Residue swaps in a minibinder against a Barnesiella outer membrane protein

The target was an outer membrane protein beta-barrel domain-containing protein from Barnesiella.

Target sequence: MRLRLFLFALYASLSVGVWAQTDTVSTRSIYVGLRNNKYVFAGYQGGSWSVGLENTLWIRNLSEQYLRLNGRYSLNTKLWNIQFSAHAFAGANYAGRYYDGGLKVGLDKTAGRFSFGAGVMPFYDSTFGYNTCYTVHAACRVIQEASIVVNLTNIPEYRMVEHRIVPGVLFKVRKLWVRPELSIPLNDNVQFTRVLVSFRYDFLLK

Starting binder sequence: MDIENLDDDDPDEVLDEIDAETKNSKSKVGRRLYELVQEAKSYNDGEKKDFLAWLRVSYQALNDAAYGFASGYFDVQ

Structure prediction before any mutation:
């Protein structure tokens, strides 16, 4: 029952996005990459739309493999130069016992070298039920190929709600994007900092 | 404890650790995890390993939910 509600929310979000204003200037690409040194991903980036899949990178057990379908839509408004975005996902492990789905909505503004944004992501999973995450992020382009990035977010935790600050660098080497980050807990009850590294490579179609 | 990277060579030891870390938790996630561990204590070793595998996937997905999606993760341009 809850999975049907998440799928409906996904379809409704994508439907609203189709009726919105479309960005006509874009580079189309197929992309591949690695997210948080944990998942391999691939997908398609169009103008306002992207769609992709991701799967667990490290194999411990076939039943533990997790597959996720992602979709993203963004709309640039001319009012205030603000970008609206919606991200939807649905996923399950290969055994089918774990499944999840969610919808993140966000606003972003870019002003020269700087970008800022915030979002909220209600989601459901079959193990822990309903949860909500927030994100607040900023970036500064230091040189043409490199930016300093910072995210603030929460992660629901079994001891308490965990807030994390996630500083990192986003840089490009030719067509390869690389994003090393540190996920640093802000709560005294969380015992570890995580090192996260992500990669993305774009195969341009035009 | 790092639930997403649980070692399941000794499932009873792992279940005892999770029990200890969650028994006094007041969070929704912590209460649910405590309940699941109580049920899992009656499982055989194979079932305990399957439970821990399921928990690793669940916790990994939960922990990574806030970091965005692959397509949007590189949209800082």
């Amino acid at each position: 029952m809850r999975l049907r509600l998440f799928l409906f929310a996904l379809y409704a979000s994508l439907s609203v996005g189709v009726w919105a204003q479309t960005d006509t200037v874009s580079t189309r690409s197929i992309y591949v990459g690695l997210r948080n040194n944990k998942y391999v991903f691939a997908g398609y980036q169009g103008g306002s739309w992207s769609v992709g899949l991701e799967n667990t990178l490290w194999i411990r057990n076939l039943s533990e493999q997790y597959l996720r379908l992602n979709g993203r839509y963004s709309l640039n408004t001319k009012l205030w130069n603000i970008q609206f975005s919606a991200h939807a996902f649905a996923g399950a492990n290969y055994a089918g016992r774990y499944y999840d789905g969610g919808l993140k909505v966000g606003l972003d503004k870019t002003a020269g070298r700087f970008s800022f944004g915030a979002g909220v992501m209600p989601f459901y999973d079959s193990t822990f039920g309903y949860n909500t995450c927030y994100t607040v992020h900023a970036a500064c382009r230091v040189i043409q190929e490199a930016s300093i990035v910072v995210n603030l977010t929460n992660i629901p935790e079994y001891r308490m709600v965990e807030h994390r600050i996630v500083p990192g660098v986003l840089f490009k080497v030719r067509k390869l994007w690389v994003r090393p980050e540190l996920s640093i807990p802000l709560n005294d009850n969380v015992q570890f900092t995580r090192v996260l590294v992500s990669f993305r490579y774009d195969f341009l179609l035009k | 404890m790092d639930i997403e990277n649980l070692d399941d060579d000794d499932p009873d030891e792992v279940l005892d650790e999770i029990d200890a870390e969650t028994k006094n938790s007041k969070s929704k996630v912590g209460r649910r995890l405590y309940e699941l561990v109580q049920e899992a204590k009656s499982y055989n070793d194979g079932e305990k390993k399957d439970f821990l595998a399921w928990l690793r996937v669940s916790y990994q997905a939960l922990n990574d939910a806030a970091y965005g999606f692959a397509s949007g993760y590189f949209d800082v341009q």

All structures and binding outcomes described here were predicted computationally rather than measured.

1. The first trial tested Phe69→Leu in the binder's third helix, where the phenyl ring lay against target His87, Phe89, Lys104 and Met121. The swap was predicted to leave an equally good binder and was not kept. Leucine retained target Lys104 and Met121 but exchanged the aromatic partners for Cys133, Tyr134 and Thr135, suggesting that one set of packing contacts made up for another.

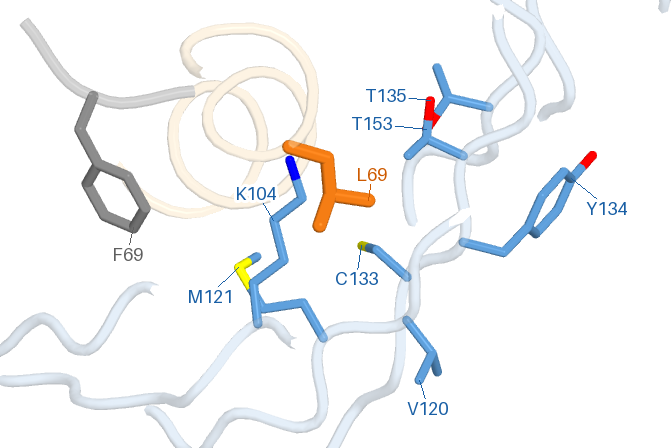
Phe69→Leu near target Lys104, Met121, Cys133 and Thr135, with the old side chain overlaid in gray, the new one in orange and target residues in blue. Dashes in these pictures mark polar contacts in a single prediction; only those that persist from model to model count as bonds in the text.

2. In Leu36→Gln + Gly72→Glu + Tyr73→Leu, the leucine had only grazed target Thr127, and the glycine target Arg72. The tyrosine, in the binder's tail, had rested on target Arg179 and Ser198 and hydrogen-bonded to Glu181. Judged against the starting design, the combination conferred greatly diminished predicted binding. No reliable placement on the target emerged, so the new contacts were unknown. Losing the tyrosine's interactions or the glycine's flexibility may have mattered, but the swaps were not separated.

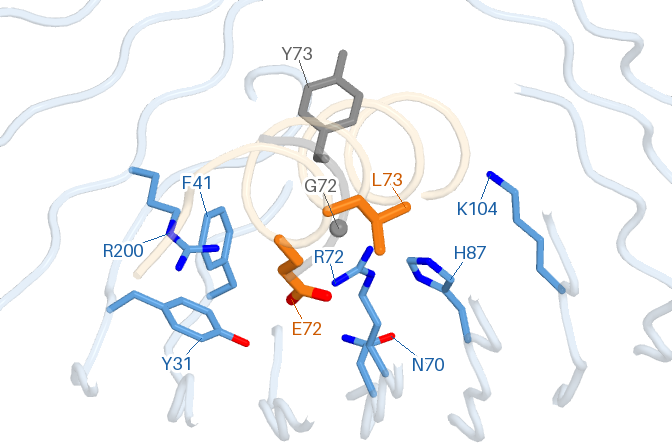
Gly72→Glu + Tyr73→Leu, shown with target Phe41, Arg72, Lys104 and Arg200.

3. Phe69→Ile placed a branched side chain where the ring had met target His87, Phe89, Lys104 and Met121. With this swap, the binder ranked alongside the starting design in predicted binding, and phenylalanine stayed. Isoleucine contacted target Arg68, His87, Phe89 and Met121. As with leucine, the site seemed to accept a different hydrophobic shape without rewarding it.

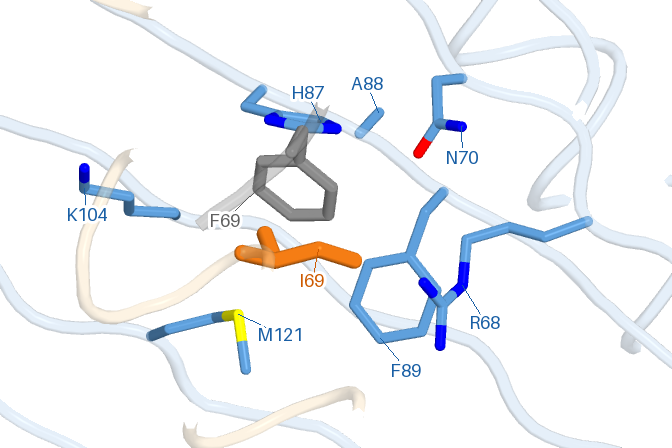
Phe69→Ile among target Arg68, His87, Phe89, Lys104 and Met121.

4. Ala70→Ser added a hydroxyl to a third-helix residue that sat against target Phe41. The swap left modelled binding about as strong as before and was not carried forward. Serine touched the same ring, and its hydroxyl found no target partner, which probably explained the lack of change.

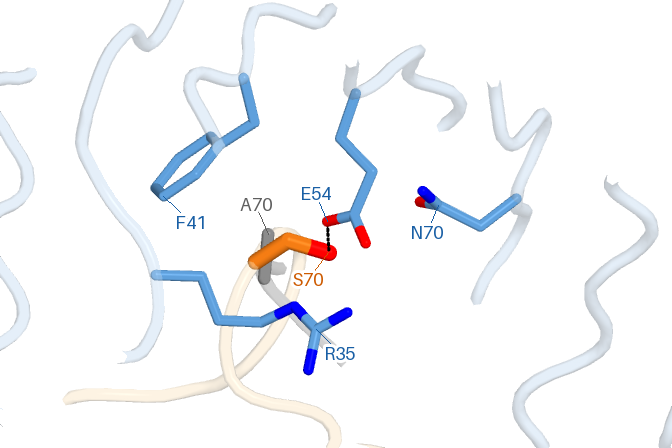
Ala70→Ser beside target Arg35, Phe41, Glu54 and Asn70.

5. Glu21→Leu altered the binder's first helix, where glutamate both leaned on and hydrogen-bonded to target Tyr158. Compared with the starting design, the swap diminished predicted binding. Leucine preserved the packing but could not form the hydrogen bond, and bonds from binder Met1 to target Tyr158 and binder Trp54 to target Thr127 also disappeared. These losses may together have outweighed new contacts with target Arg60 and Arg164.

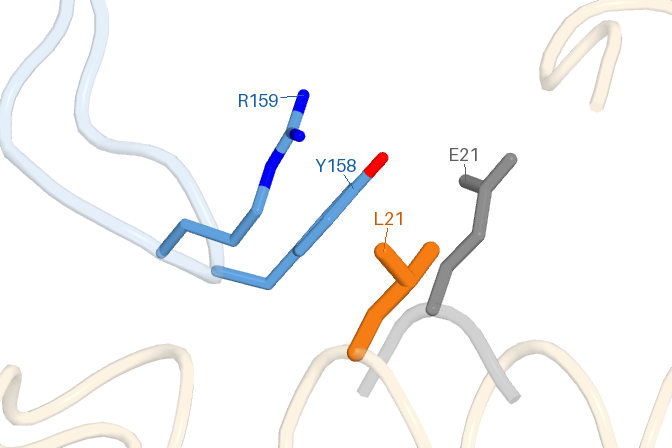
Glu21→Leu next to target Tyr158 and Arg159.

6. Asn63→Leu replaced a polar third-helix residue lying against target Ile155. With this swap, the binder ranked above the starting design in predicted binding and became the best design so far. Leucine also met target Ile155, plausibly suiting that hydrocarbon side chain better than an amide had. Contacts shifted elsewhere too: binder Met1 and Asp2 engaged target Arg159, while binder Glu4 lost its salt bridge to target Lys38.

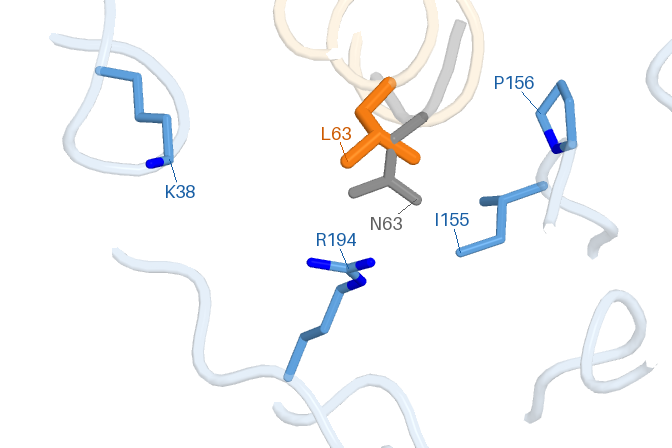
Asn63→Leu with target Lys38, Ile155, Pro156 and Arg194.

7. Tyr59→Phe + Gln60→His + Ser71→Gly was applied to the Leu63 design. Binder Tyr59 had packed against target Phe128 and Tyr158 and hydrogen-bonded to Glu157 and the Pro156 backbone. The glutamine had contacted target Lys38 and Tyr39, and the serine had brushed target Asn151. The swaps were predicted to leave a weaker binder. The pose shifted, with the histidine and glycine making only marginal contact. Binder Phe59 kept its aromatic neighbors but lacked the hydroxyl's hydrogen bonds, a plausible cost that this trial did not isolate.

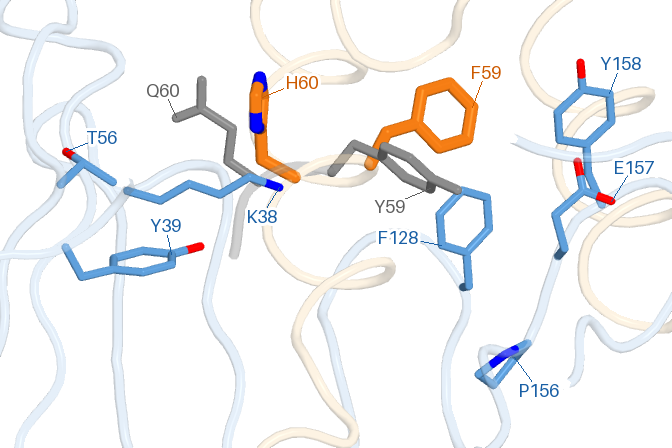
Tyr59→Phe + Gln60→His near target Lys38, Tyr39, Phe128, Glu157 and Tyr158.

8. Glu21→Gly + Lys26→Ile + Leu33→Tyr spanned the binder's first two helices and their connecting loop. The glutamate had lain against target Tyr158, the lysine had scarcely reached target Met160, and the leucine had nestled against target Phe128 and Tyr158. Judged against the best design so far, the swaps sharply reduced predicted binding. The complex could not be modelled with confidence. Glycine may have destabilized the first helix, or tyrosine may have crowded the target's rings, but no contacts were available to check either idea.

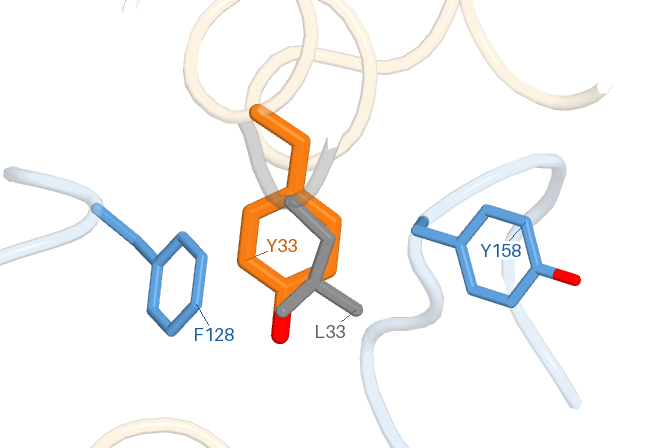
Leu33→Tyr beside target Phe128 and Tyr158.

9. Trp54→His + Gln60→Gly + Phe69→Tyr ran along the third helix. The tryptophan had touched target Arg97 and Thr127, the glutamine target Lys38 and Tyr39, and the phenylalanine target His87, Phe89, Lys104 and Met121. With these swaps, the binder ranked above the best design so far in predicted binding, and all three were carried forward with Leu63. Histidine lay against target Arg97 and Tyr98 and hydrogen-bonded to Thr127, while glycine kept a backbone bond to target Tyr39. Tyrosine retained most of the old ring's packing and added hydrogen bonds to target Glu54 and Asn70, and binder Asp75 gained a salt bridge to target Arg72. The hydroxyl may have satisfied a polar rim that phenylalanine, leucine and isoleucine could not, although the gain could not be assigned to one swap.

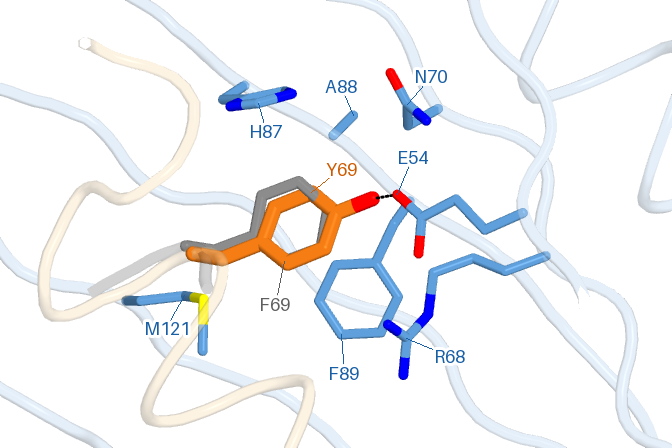
Phe69→Tyr among target Glu54, Arg68, Asn70, His87, Phe89 and Met121.

10. In Val29→Ile + Tyr59→Phe + Ala65→Met, the second-helix valine had contacted target Phe128 and Pro156, and the third-helix alanine target Phe89 and Phe123. The tyrosine had still been bonded to target Pro156 and Glu157. The swaps left a binder expected to be weaker than the best design so far. Isoleucine additionally reached target Glu157 and Tyr158, and methionine reached target Met121. However, binder position 59 lost its hydrogen bonds, and binder Tyr69 stopped packing against target Arg68 and Asn70. The added bulk apparently did not repay these losses.

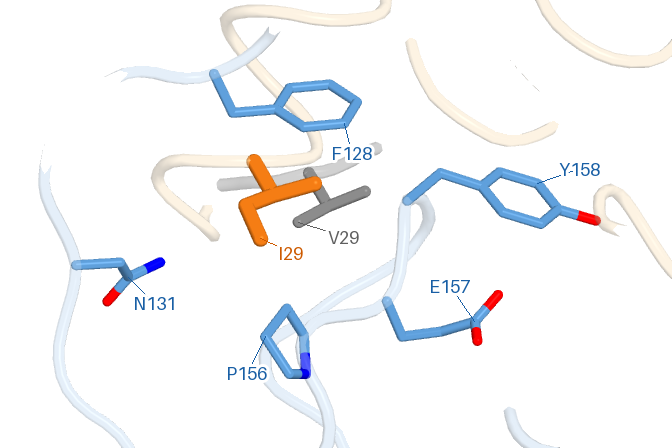
Val29→Ile with target Phe128, Pro156, Glu157 and Tyr158.

11. His54→Trp + Tyr59→Phe + Ala70→Ser changed three hydrogen-bonding residues. The histidine had bonded to target Thr127, the tyrosine to target Pro156 and Glu157, and the alanine's backbone to target Lys104. Relative to the best design so far, the swaps conferred much poorer computed binding. Tryptophan kept histidine's partners, but phenylalanine lost the polar contacts and serine only skimmed target Lys104. Backbone bonds from binder Gly60 and Ala61 to target Tyr39 also vanished, suggesting a looser fit along the third helix.

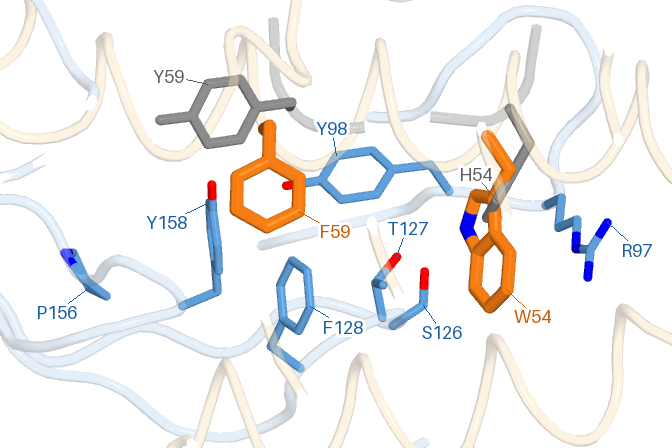
His54→Trp + Tyr59→Phe near target Arg97, Tyr98, Thr127, Phe128 and Tyr158.

12. Val29→Ile + Leu63→Ala + Ala70→Ser replaced the valine beside target Phe128 and Pro156, the leucine now in light contact around target Ile155, and the alanine bonded to target Lys104. With these swaps, the binder ranked far below the best design so far in predicted binding. Isoleucine again broadened its contacts, but the new alanine hardly reached target Ile155 and serine held no stable contact. Binder Leu33 and Tyr59 also lost packing against target Phe128 and Tyr158, respectively. Removing leucine may have undone its earlier benefit, and serine, though neutral in trial 4, may have been less tolerated in this design.

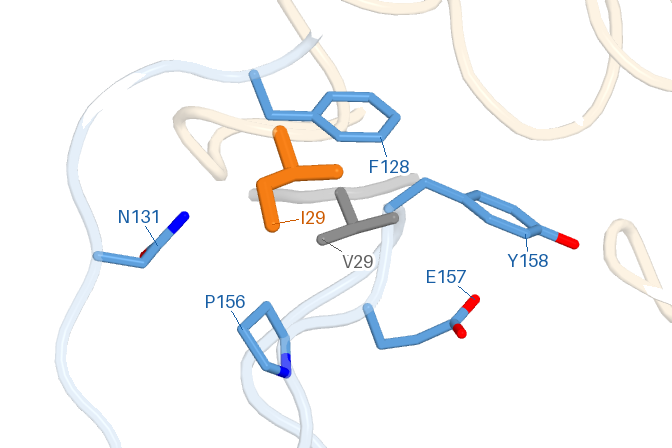
Val29→Ile amid target Phe128, Asn131, Pro156, Glu157 and Tyr158.

13. Leu52→Phe enlarged a third-helix residue that had no persistent contact with the target. The swap was predicted to leave a weaker binder. Phenylalanine did not engage the target either, so direct contacts did not explain the result. Binder Gly60 and Ala61 lost their backbone bonds to target Tyr39, perhaps through altered packing within the binder.

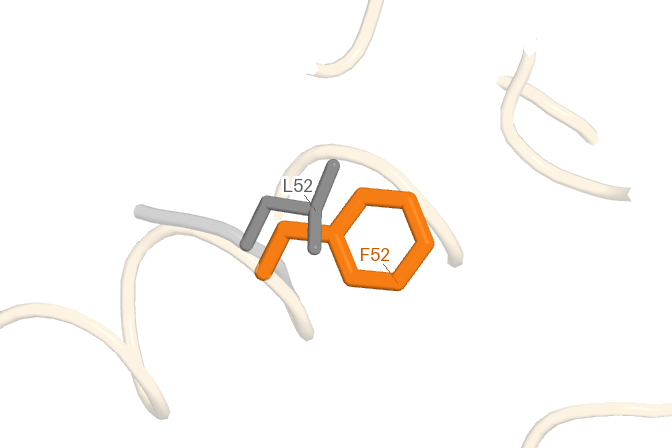
Leu52→Phe, with no target residue near enough to be drawn.

14. Leu63→Arg introduced a charge where leucine had lightly touched target Ile155, Pro156, Glu157 and Arg194. Judged against the best design so far, the swap diminished modelled binding. Arginine formed a salt bridge with target Glu157 but also approached target Arg159, Arg164 and Arg194, and binder Gly60 and Ala61 lost backbone bonds to the target. Repulsion probably outweighed the new ion pair, consistent with a preference for an uncharged, hydrophobic residue here.

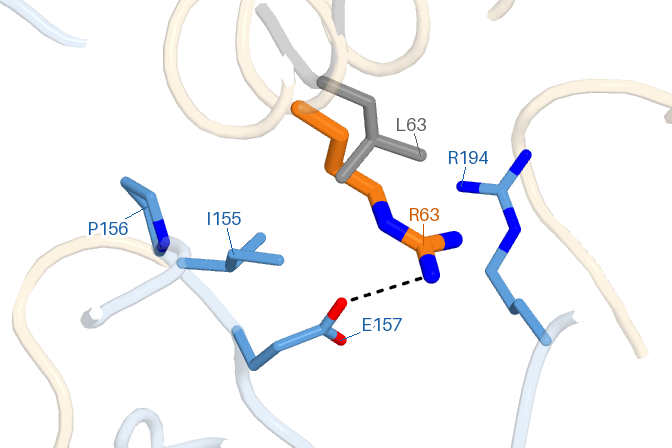
Leu63→Arg beside target Ile155, Pro156, Glu157 and Arg194.

15. In Glu4→Gln + Lys28→Tyr + Val76→Gln, the glutamate had formed a salt bridge with target Arg194, the second-helix lysine had bonded to the backbone of target Tyr130, and the tail valine had rested on target Trp177. With these swaps, predicted binding ranked far below that of the best design so far. Tyrosine packed against target Phe128 and Tyr130 and bonded to the Phe128 backbone, but neither glutamine kept its predecessor's partner. Lost anchoring at both ends of the binder may have contributed.

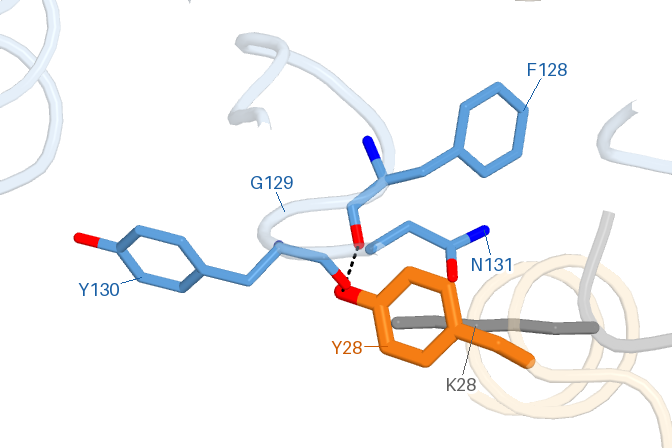
Lys28→Tyr near target Phe128, Gly129, Tyr130 and Asn131.

The best design overall came from trial 9 and carried Trp54→His + Gln60→Gly + Asn63→Leu + Phe69→Tyr. It was predicted to bind far better than the starting design, with a confidently modelled interface.

Final binder sequence: MDIENLDDDDPDEVLDEIDAETKNSKSKVGRRLYELVQEAKSYNDGEKKDFLAHLRVSYGALLDAAYGYASGYFDVQ

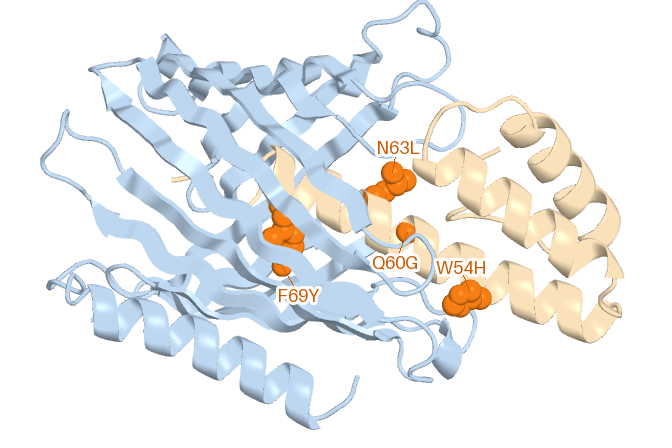
The final complex, with the target in pale blue, the binder in pale orange and side chains that differ from the start as orange spheres.

The predictions favored a third helix that combined packing with hydrogen bonding. Leucine at binder position 63, near target Ile155, was the only improvement shown by a single swap. The best design also had tyrosine at 69 reaching target Glu54 and Asn70, histidine at 54 bonding to target Thr127, and glycine at 60 against target Tyr39, which were favored as a group. Tyrosine appeared preferable at binder position 59, where it bonded to target Pro156 and Glu157. Every variant with phenylalanine there fared worse, though each carried other swaps.

Outside that helix, the predictions favored keeping binder Glu21 beside target Tyr158. Less directly, they supported aliphatic Val29 and Leu33 against target Phe128, acidic Glu4 near target Arg194, and aromatic Tyr73 and nonpolar Val76 in the binder's tail. They disfavored positive charge at binder position 63, phenylalanine at 52, and changes that cost the third helix its backbone bonds to target Tyr39. Extra packing gave no predicted gain in the combinations that also gave up existing hydrogen bonds or salt bridges.